The edge of a β-strand poses a particular chemical problem: its backbone offers hydrogen bonds to almost any strand that lines up with it, so specific recognition has to come from the side chains. On large ribosomal subunit protein mL53 from Phlebobranchia, such edges lie among aromatic, aliphatic and charged groups, and the partner here is a 66-residue minibinder. Every structure and outcome below is computed, and no verdict on binding has been checked by experiment.

Target sequence: MAGPPRFVPTVIGKLVKIARKRPDLTNVSSIQIHMCPWEKNSTSTKSFWMTVSGEKSRKTNRLCPINTNVAHDGSEPTITVQFYDEEKLCIHGQYLTAEEIMYHFNSFCINKGLVKKDTNTTLF

Starting binder: GRQYYVYPFNDGEYRVTVIVDERGRILLLMVRNGSGELSPETLRRIERRARAIVAAAAARERRHNQ

Computed backbone of the complex, before any changes:
């Protein structure tokens, strides 16, 4: 008998609901974005960058630097998020849609708010 | 939506969780530690190790299902 799967399935409706939430940077200490903006594989990462750089996002934490390293060497896009609890999340945007990136980012941000209130709760 | 595979492991003091798709491609990497910034060199080492762990797990699953 095969053991249980070691993954978290995502229902499309739940993904869209969370992905479309306004970014809340309250628990985010920094965001670093690396991409080659002329490559097709960076389209979703560019979308993330524009979203988190918007005023609605920035006003939730104006102390959070959002730094972008633009390259032309064909390297894959990455988003590195550091939270105030020293946890780091690295998102590899090459294989994710903009909605998937926002889903994961918002999910971790929401989870950090819950942990502040209560005991350890992990999305993964 | 897509299916994810979750691989937790430790790398020294770093507690790592890597999330991959069905083809073994890394989508997310979460690193927890008690101190310090994560250098690019450390991140690359952790990713290489994560790929090895995912490859070994995939090989075990293939043999089990035969």
């Amino acid at each position: 008998m095969a053991g249980p799967p070691r993954f978290v399935p995502t229902v499309i409706g739940k993904l869209v609901k969370i992905a479309r939430k306004r970014p809340d940077l309250t628990n985010v200490s920094s965001i670093q974005i690396h991409m080659c903006p002329w490559e097709k594989n960076s389209t979703s990462t560019k979308s993330f960058w524009m979203t988190v750089s918007g005023e609605k996002s920035r006003k939730t934490n104006r102390l959070c630097p959002i730094n972008t390293n633009v390259a032309h060497d064909g390297s894959e896009p990455t988003i590195t998020v550091q939270f105030y609890d020293e946890e780091k999340l690295c998102i590899h945007g090459q294989y994710l849609t903009a909605e998937e990136i926002m889903y994961h980012f918002n999910s971790f941000c929401i989870n950090k708010g819950l942990v502040k209130k209560d005991t350890n709760t992990t999305l993964f | 939506g897509r299916q994810y595979y979750v691989y937790p492991f430790n790398d020294g003091e770093y507690r790592v969780t890597v999330i991959v798709d069905e083809r073994g491609r890394i989508l997310l990497l979460m690193v927890r530690n008690g101190s310090g910034e994560l250098s690019p060199e450390t991140l690359r080492r952790i990713e290489r190790r994560a790929r090895a762990i995912v490859a070994a797990a995939a090989a075990r699953e293939r043999r089990h299902n035969q």

The binder's first strand pairs with target Arg6, and its third with target Lys88, Cys90 and His92. This design is the current lead at the outset, and all replacements are made in the binder.

## Mutant 1

In p.Arg25Ile + p.Arg32Lys + p.Glu37Arg + p.Glu61Gln, the outgoing Arg25 rests on target Tyr95 and Arg32 forms a salt bridge with target Glu87, while the glutamates only graze the target. The mutant scores far below the current lead. No reliable complex emerges, and the blame cannot be apportioned.

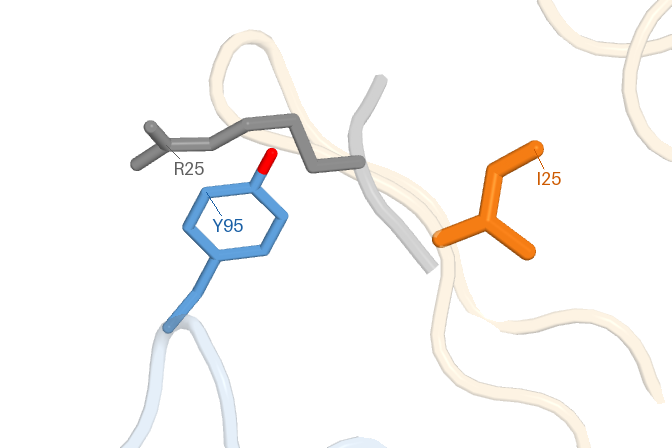
p.Arg25Ile near target Tyr95, overlaid on the earlier pose, with the old side chain gray, the new one orange and target residues blue. Here and below, any dashes link polar atoms that lie close in one sampled model; the text counts only contacts that most of the models share.

## Mutant 2

The pair p.Glu22Arg + p.Met30Phe alters a loop residue with no lasting target contact and a strand methionine lying against target Glu87 and Phe108. The modelled interaction gets stronger, and this becomes the current lead. Phe30 extends the packing to target Lys88 and Leu89, although binder Arg32 loses its salt bridge. The broad ring probably covers this patch better, but Arg22, still out of contact, may contribute indirectly.

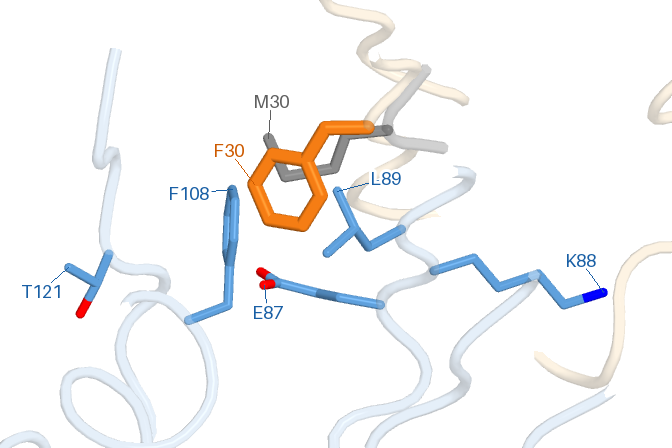
p.Met30Phe with target Glu87, Lys88, Leu89 and Phe108.

## Mutant 3

With p.Arg25Thr + p.Leu38Val, the residues replaced are loop contacts with target Tyr95 and Lys88, respectively. Predicted binding gets much weaker, with no dependable pose. Both new side chains are shorter and β-branched, and may fail to reach those partners.

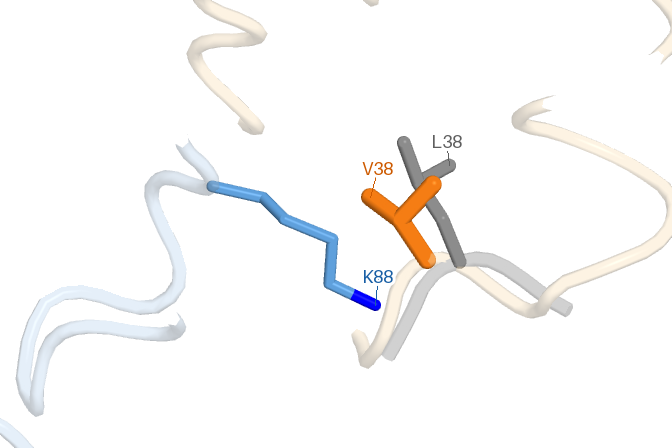
p.Leu38Val beside target Lys88.

## Mutant 4

Next comes p.Arg2Asp + p.Leu28Ala + p.Phe30Asp + p.Ser35Tyr. Arg2 bonds to target Glu100 and the Tyr95 backbone, Leu28 and Phe30 cover a patch including target Ile91, Phe108 and Phe124, and Ser35 brushes target Glu86. The result scores far below the current lead and has no credible placement. Stripping hydrophobic surface and bringing carboxylates toward target glutamates are both plausible causes.

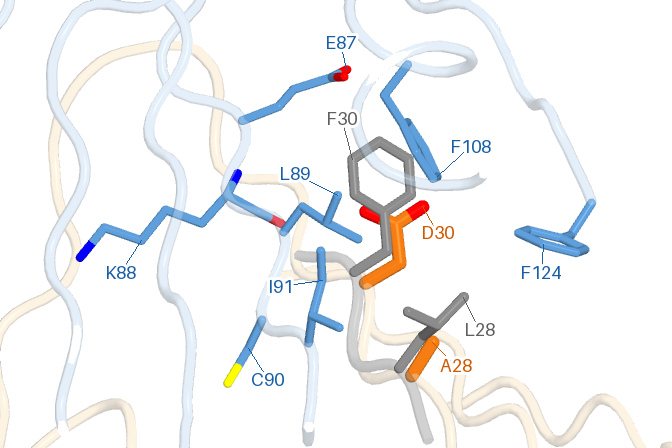
p.Phe30Asp + p.Leu28Ala overlaid on the earlier pose, with target Glu87, Leu89, Ile91, Phe108 and Phe124.

## Mutant 5

Before p.Leu27Phe + p.Glu37Ser, Leu27 pairs its backbone with target His92 and touches target Leu96, while Glu37 leans on target Gln82. The modelled interaction weakens sharply, leaving the pose uncertain. A rigid ring at 27 may crowd the strand pairing, though it is not tested alone.

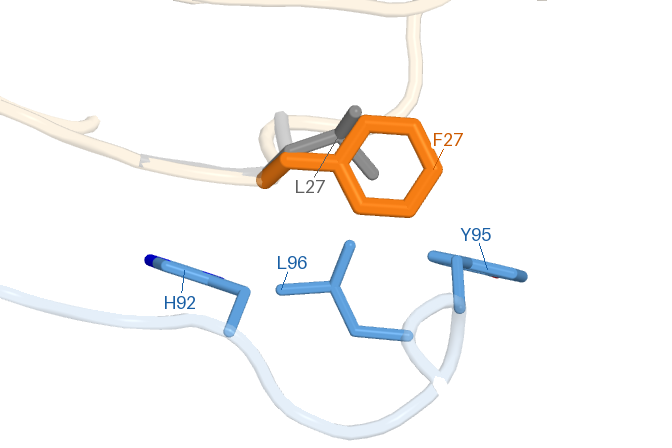
p.Leu27Phe overlaid on the earlier pose, with target His92, Tyr95 and Leu96.

## Mutant 6

The replacements p.Tyr7Lys + p.Ile26Arg remove side chains that sit against target Pro5 and His92, respectively. This mutant scores far below the current lead, and its position on the target is unresolved. Flexible cations are probably poor substitutes for nonpolar surface against these rings.

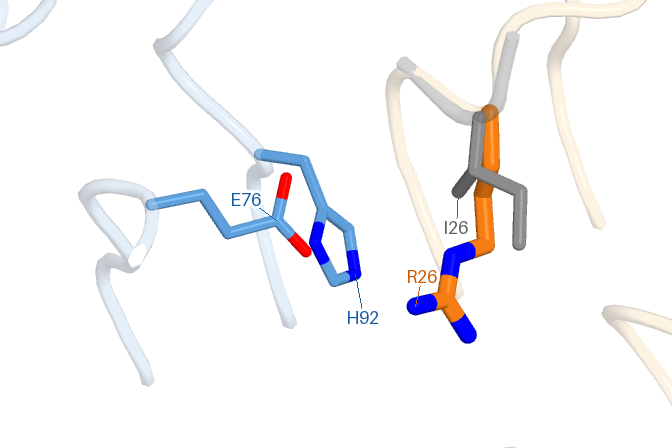
p.Ile26Arg with target Glu76 and His92.

## Mutant 7

In p.Arg22Val + p.Arg25Pro, only the second arginine has a steady partner, target Tyr95. The modelled interaction gets much weaker. Pro25 still touches Tyr95 and Val22 stays clear, so the contacts do not explain the drop.

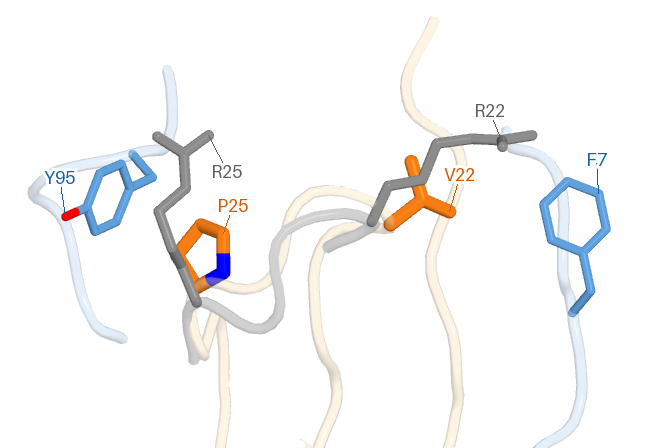
p.Arg25Pro + p.Arg22Val with target Phe7 and Tyr95.

## Mutant 8

The combination p.Leu28Ile + p.Leu38Asn changes one leucine packed against target Ile91, His104 and Phe124, and another against target Lys88. It scores below the current lead. Ile28 trades Phe124 for target Phe108, and Asn38 adds a hydrogen bond to target Gln82. The new bond may not repay the altered packing, and binder Glu47 also approaches the like-charged target Glu76.

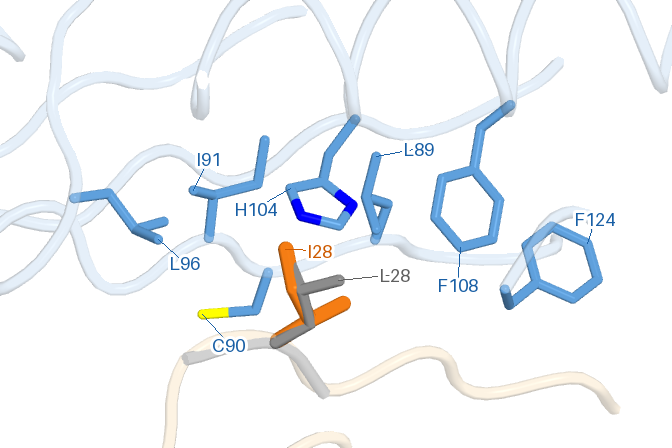
p.Leu28Ile with target Ile91, His104, Phe108 and Phe124.

## Mutant 9

Here p.Arg2Gln + p.Asn33Ile replaces the arginine bonded to target Glu100 and the Tyr95 backbone, along with an asparagine that has no stable contact. Predicted binding is far weaker. Gln2 merely skims target Thr10 and Glu100, Ile33 meets target Glu86, and binder Leu28 leaves target Phe124. The lost salt bridge is the likeliest cause.

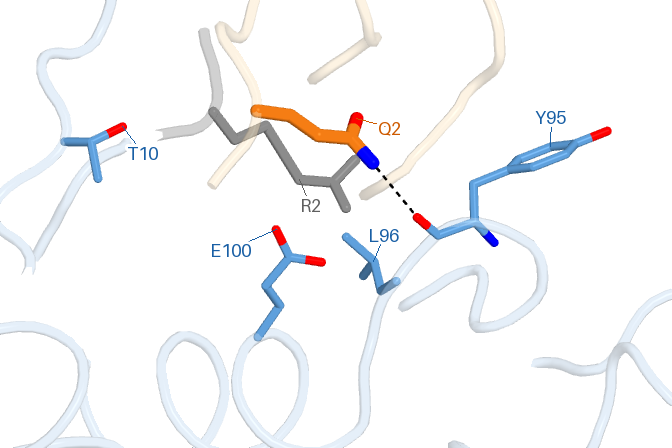
p.Arg2Gln with target Thr10, Tyr95, Leu96 and Glu100.

## Mutant 10

On the first strand, p.Tyr5Met + p.Pro8Asp exchanges a tyrosine resting on target Pro5 and a proline grazing target Gly3. The mutant scores above the current lead and takes its place. Met5 contacts target Pro5 and Phe7, Asp8 forms a salt bridge with target Arg6, and binder Val6 reaches target Phe124. Charge pairing and relief from a strand proline may both help.

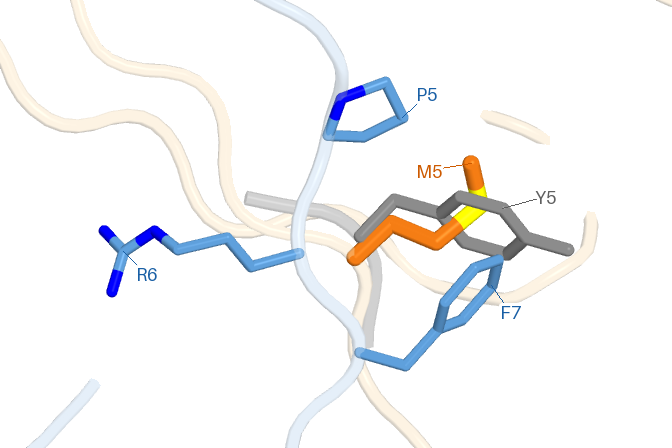
p.Tyr5Met with target Pro5, Arg6 and Phe7.

## Mutant 11

With p.Arg25Val + p.Glu37His, the old arginine lies on target Tyr95 and the glutamate lightly touches target Gln82 and Lys88. The modelled interaction gets far weaker. Val25 only brushes target His92, His37 stays marginal, and binder Ile26 and Leu28 lose target His92 and Phe124, respectively. Arginine's long, cationic side chain may hold this loop against the tyrosine ring as the substitutes cannot.

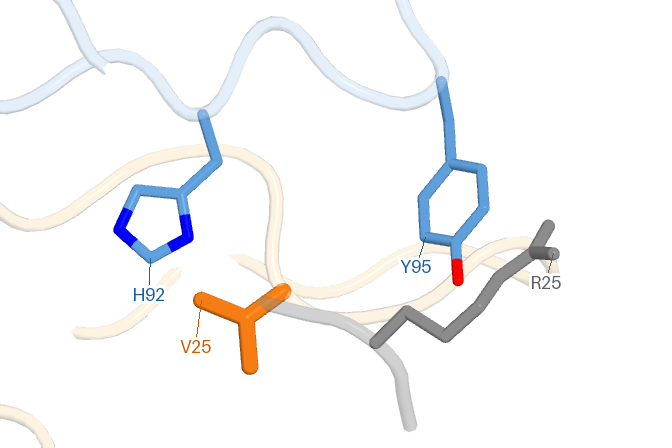
p.Arg25Val with target His92 and Tyr95.

## Mutant 12

The set p.Asp8Tyr + p.Leu28Tyr + p.Val31Ile + p.Glu37Gln involves Asp8's salt bridge to target Arg6, Leu28's packing around target Phe124, Val31's backbone pairing with target Lys88 and Glu37's glancing contacts. It scores below the current lead. Tyr8 hydrogen-bonds to Arg6 without a charge, Ile31 keeps the pairing, and Gln37 remains peripheral. Tyr28, like isoleucine earlier, meets target Phe108 instead of Phe124, which suggests that shape matters here.

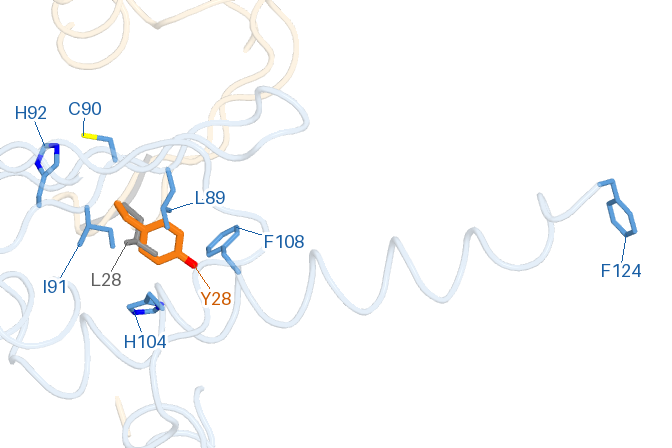
p.Leu28Tyr with target Leu89, Ile91, His104, Phe108 and Phe124.

## Mutant 13

In p.Met5Tyr + p.Leu28Met, Met5 starts against target Pro5 and Phe7, and Leu28 against target Ile91, His104 and Phe124. Predicted binding is essentially unchanged, and the current lead stays. Met28 preserves leucine's contacts, while Tyr5 makes only light ones. Unless the effects cancel, Asp8 may have mattered more than Met5 in mutant 10.

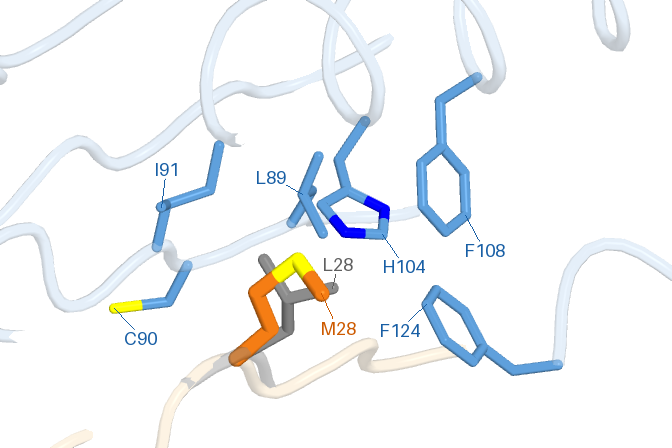
p.Leu28Met with target Ile91, His104 and Phe124 among its neighbors.

## Mutant 14

Now comes p.Tyr4Met + p.Leu28Met + p.Glu37Ala + p.Glu47Asn. Tyr4 pairs with target Val8, hydrogen-bonds to target His104 and, like Leu28, packs against His104 and Phe124. Glu37 is peripheral, and Glu47 hydrogen-bonds to target His92. The modelled interaction gets stronger, making this the current lead.

Met4 gives up the His104 hydrogen bond but adds packing on Val8, and Met28 also reaches target Leu89. Ala37 remains peripheral, and Asn47 keeps the His92 bond. Pliable methionines may fit this surface better, and losing a charge near target Glu76 may help, but no replacement is isolated.

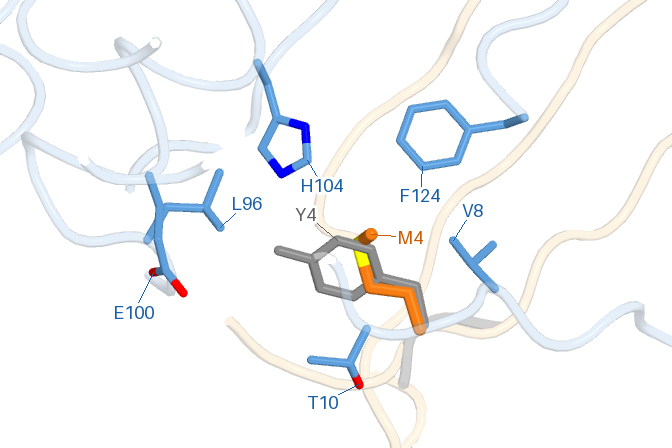
p.Tyr4Met with target Val8, His104 and Phe124 among its neighbors.

## Mutant 15

The pair p.Leu38Ala + p.Pro40Asp removes a leucine lying on target Lys88 and a helix proline without steady contacts. It scores level with the current lead and is not retained. Ala38 bonds to Lys88 through its backbone, while binder Gly36 loses its hydrogen bonds. The loop apparently adapts, so side-chain length alone is unlikely to explain mutant 3.

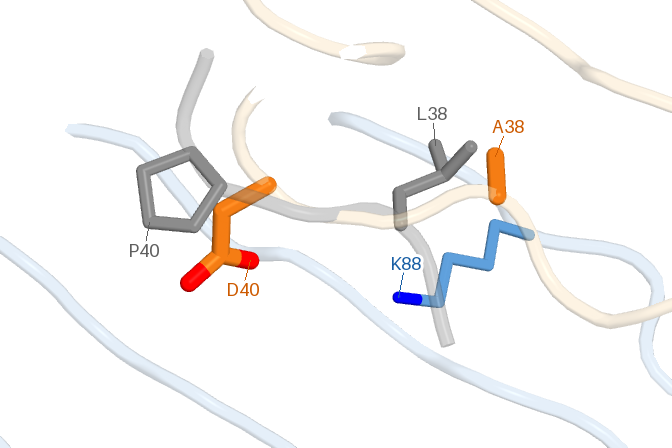
p.Leu38Ala + p.Pro40Asp with target Lys88.

## Mutant 16

In p.Val18Ile + p.Leu29Val, Val18 has no regular target partner and Leu29 pairs its backbone with target Cys90. The mutant scores far below the current lead. The pairing survives, but binder Met4, Leu43 and Asn47 lose target Phe124, Cys90 and His92, respectively. Repacking within the binder may have shifted its helix.

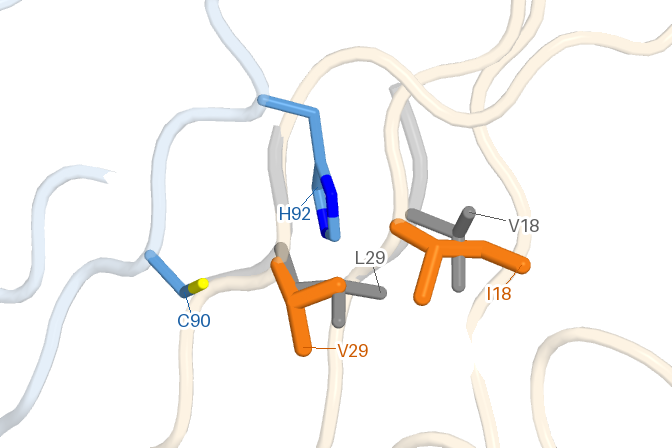
p.Leu29Val + p.Val18Ile with target Cys90 and His92.

## Mutant 17

The replacements p.Met4Leu + p.Met5Trp + p.Asp8Asn + p.Arg25Trp affect contacts with target Val8, His104 and Phe124 (Met4), Phe7 (Met5), Arg6 (Asp8) and Tyr95 (Arg25). The modelled interaction gets much weaker, and no trustworthy pose remains. Added bulk, the neutralized aspartate or the missing arginine could each be responsible.

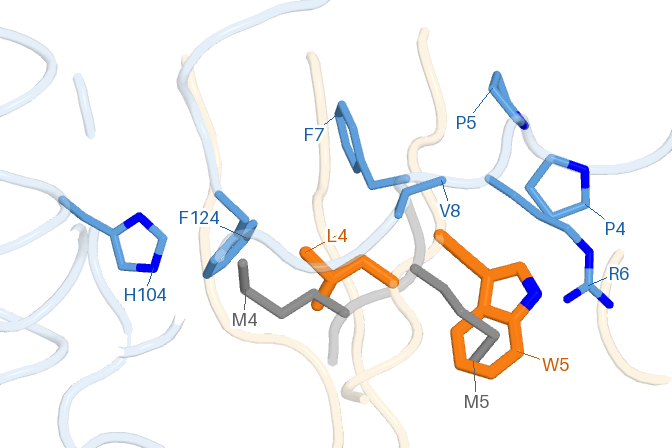
p.Met4Leu + p.Met5Trp with target Pro5, Phe7, Val8, His104 and Phe124.

## Mutant 18

With p.Tyr7Phe + p.Arg51Glu, the old tyrosine lies on target Pro5 and the helix arginine makes no lasting contact. Predicted binding holds steady, and the current lead is kept. Binder Phe7 still covers the proline, suggesting that the hydroxyl is dispensable, and Glu51 stays out of contact.

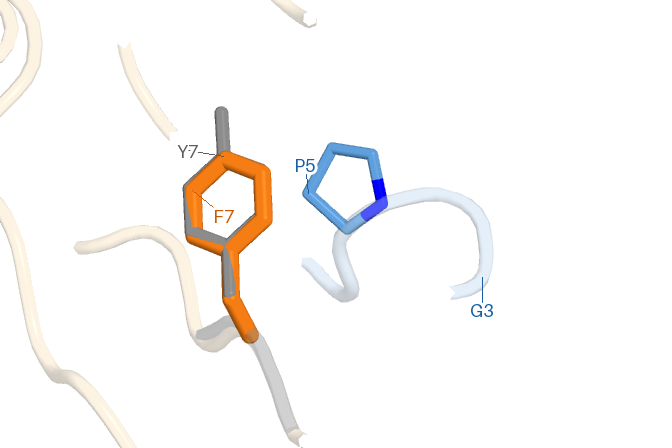
p.Tyr7Phe with target Gly3 and Pro5.

## What the target wants

The best design is mutant 14, which carries forward the replacements of mutants 2 and 10. It scores far above the starting binder, with a confidently predicted interface.

Final binder: GRQMMVYDFNDGEYRVTVIVDRRGRILMLFVRNGSGALSPETLRRINRRARAIVAAAAARERRHNQ

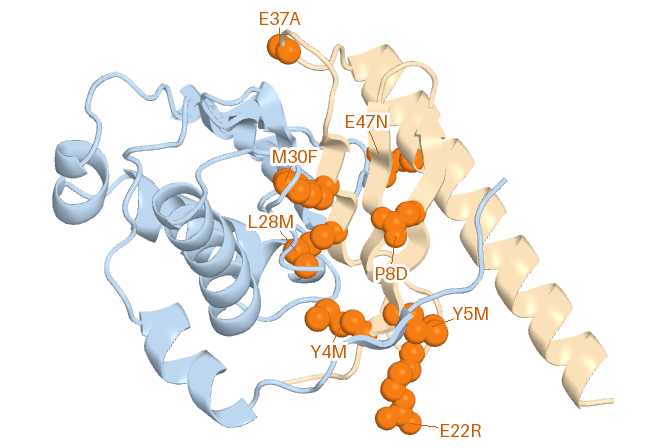
The final complex, with the target pale blue, the binder pale orange and side chains that differ from the start as orange spheres.

The predictions favor backbone pairing on two fronts: binder positions 4 and 6 with target Val8 and Arg6, and binder 27, 29 and 31 with target His92, Cys90 and Lys88. Between them, the target surface of Leu89, Ile91, His104, Phe108 and Phe124 suits methionine at binder position 4, methionine or leucine at 28 and phenylalanine at 30. Loss of a contact with Phe124 recurs among the lower-scoring mutants.

Around this core, the models favor binder Arg2 facing target Glu100, Asp8 facing target Arg6, an aromatic ring at 7 over target Pro5, and a hydrogen-bonding side chain at 47 for target His92. Binder Arg25 is worth keeping against target Tyr95, since every mutant lacking it scores far lower. Binder positions 40 and 51 appear permissive.

The predictions argue against removing those charges, placing a small, β-branched or aromatic residue at binder position 28, or disturbing the binder's Ile26, Leu27 and Leu29. Because replacements always come in groups, these preferences remain inferences, and they are firmest where several mutants agree.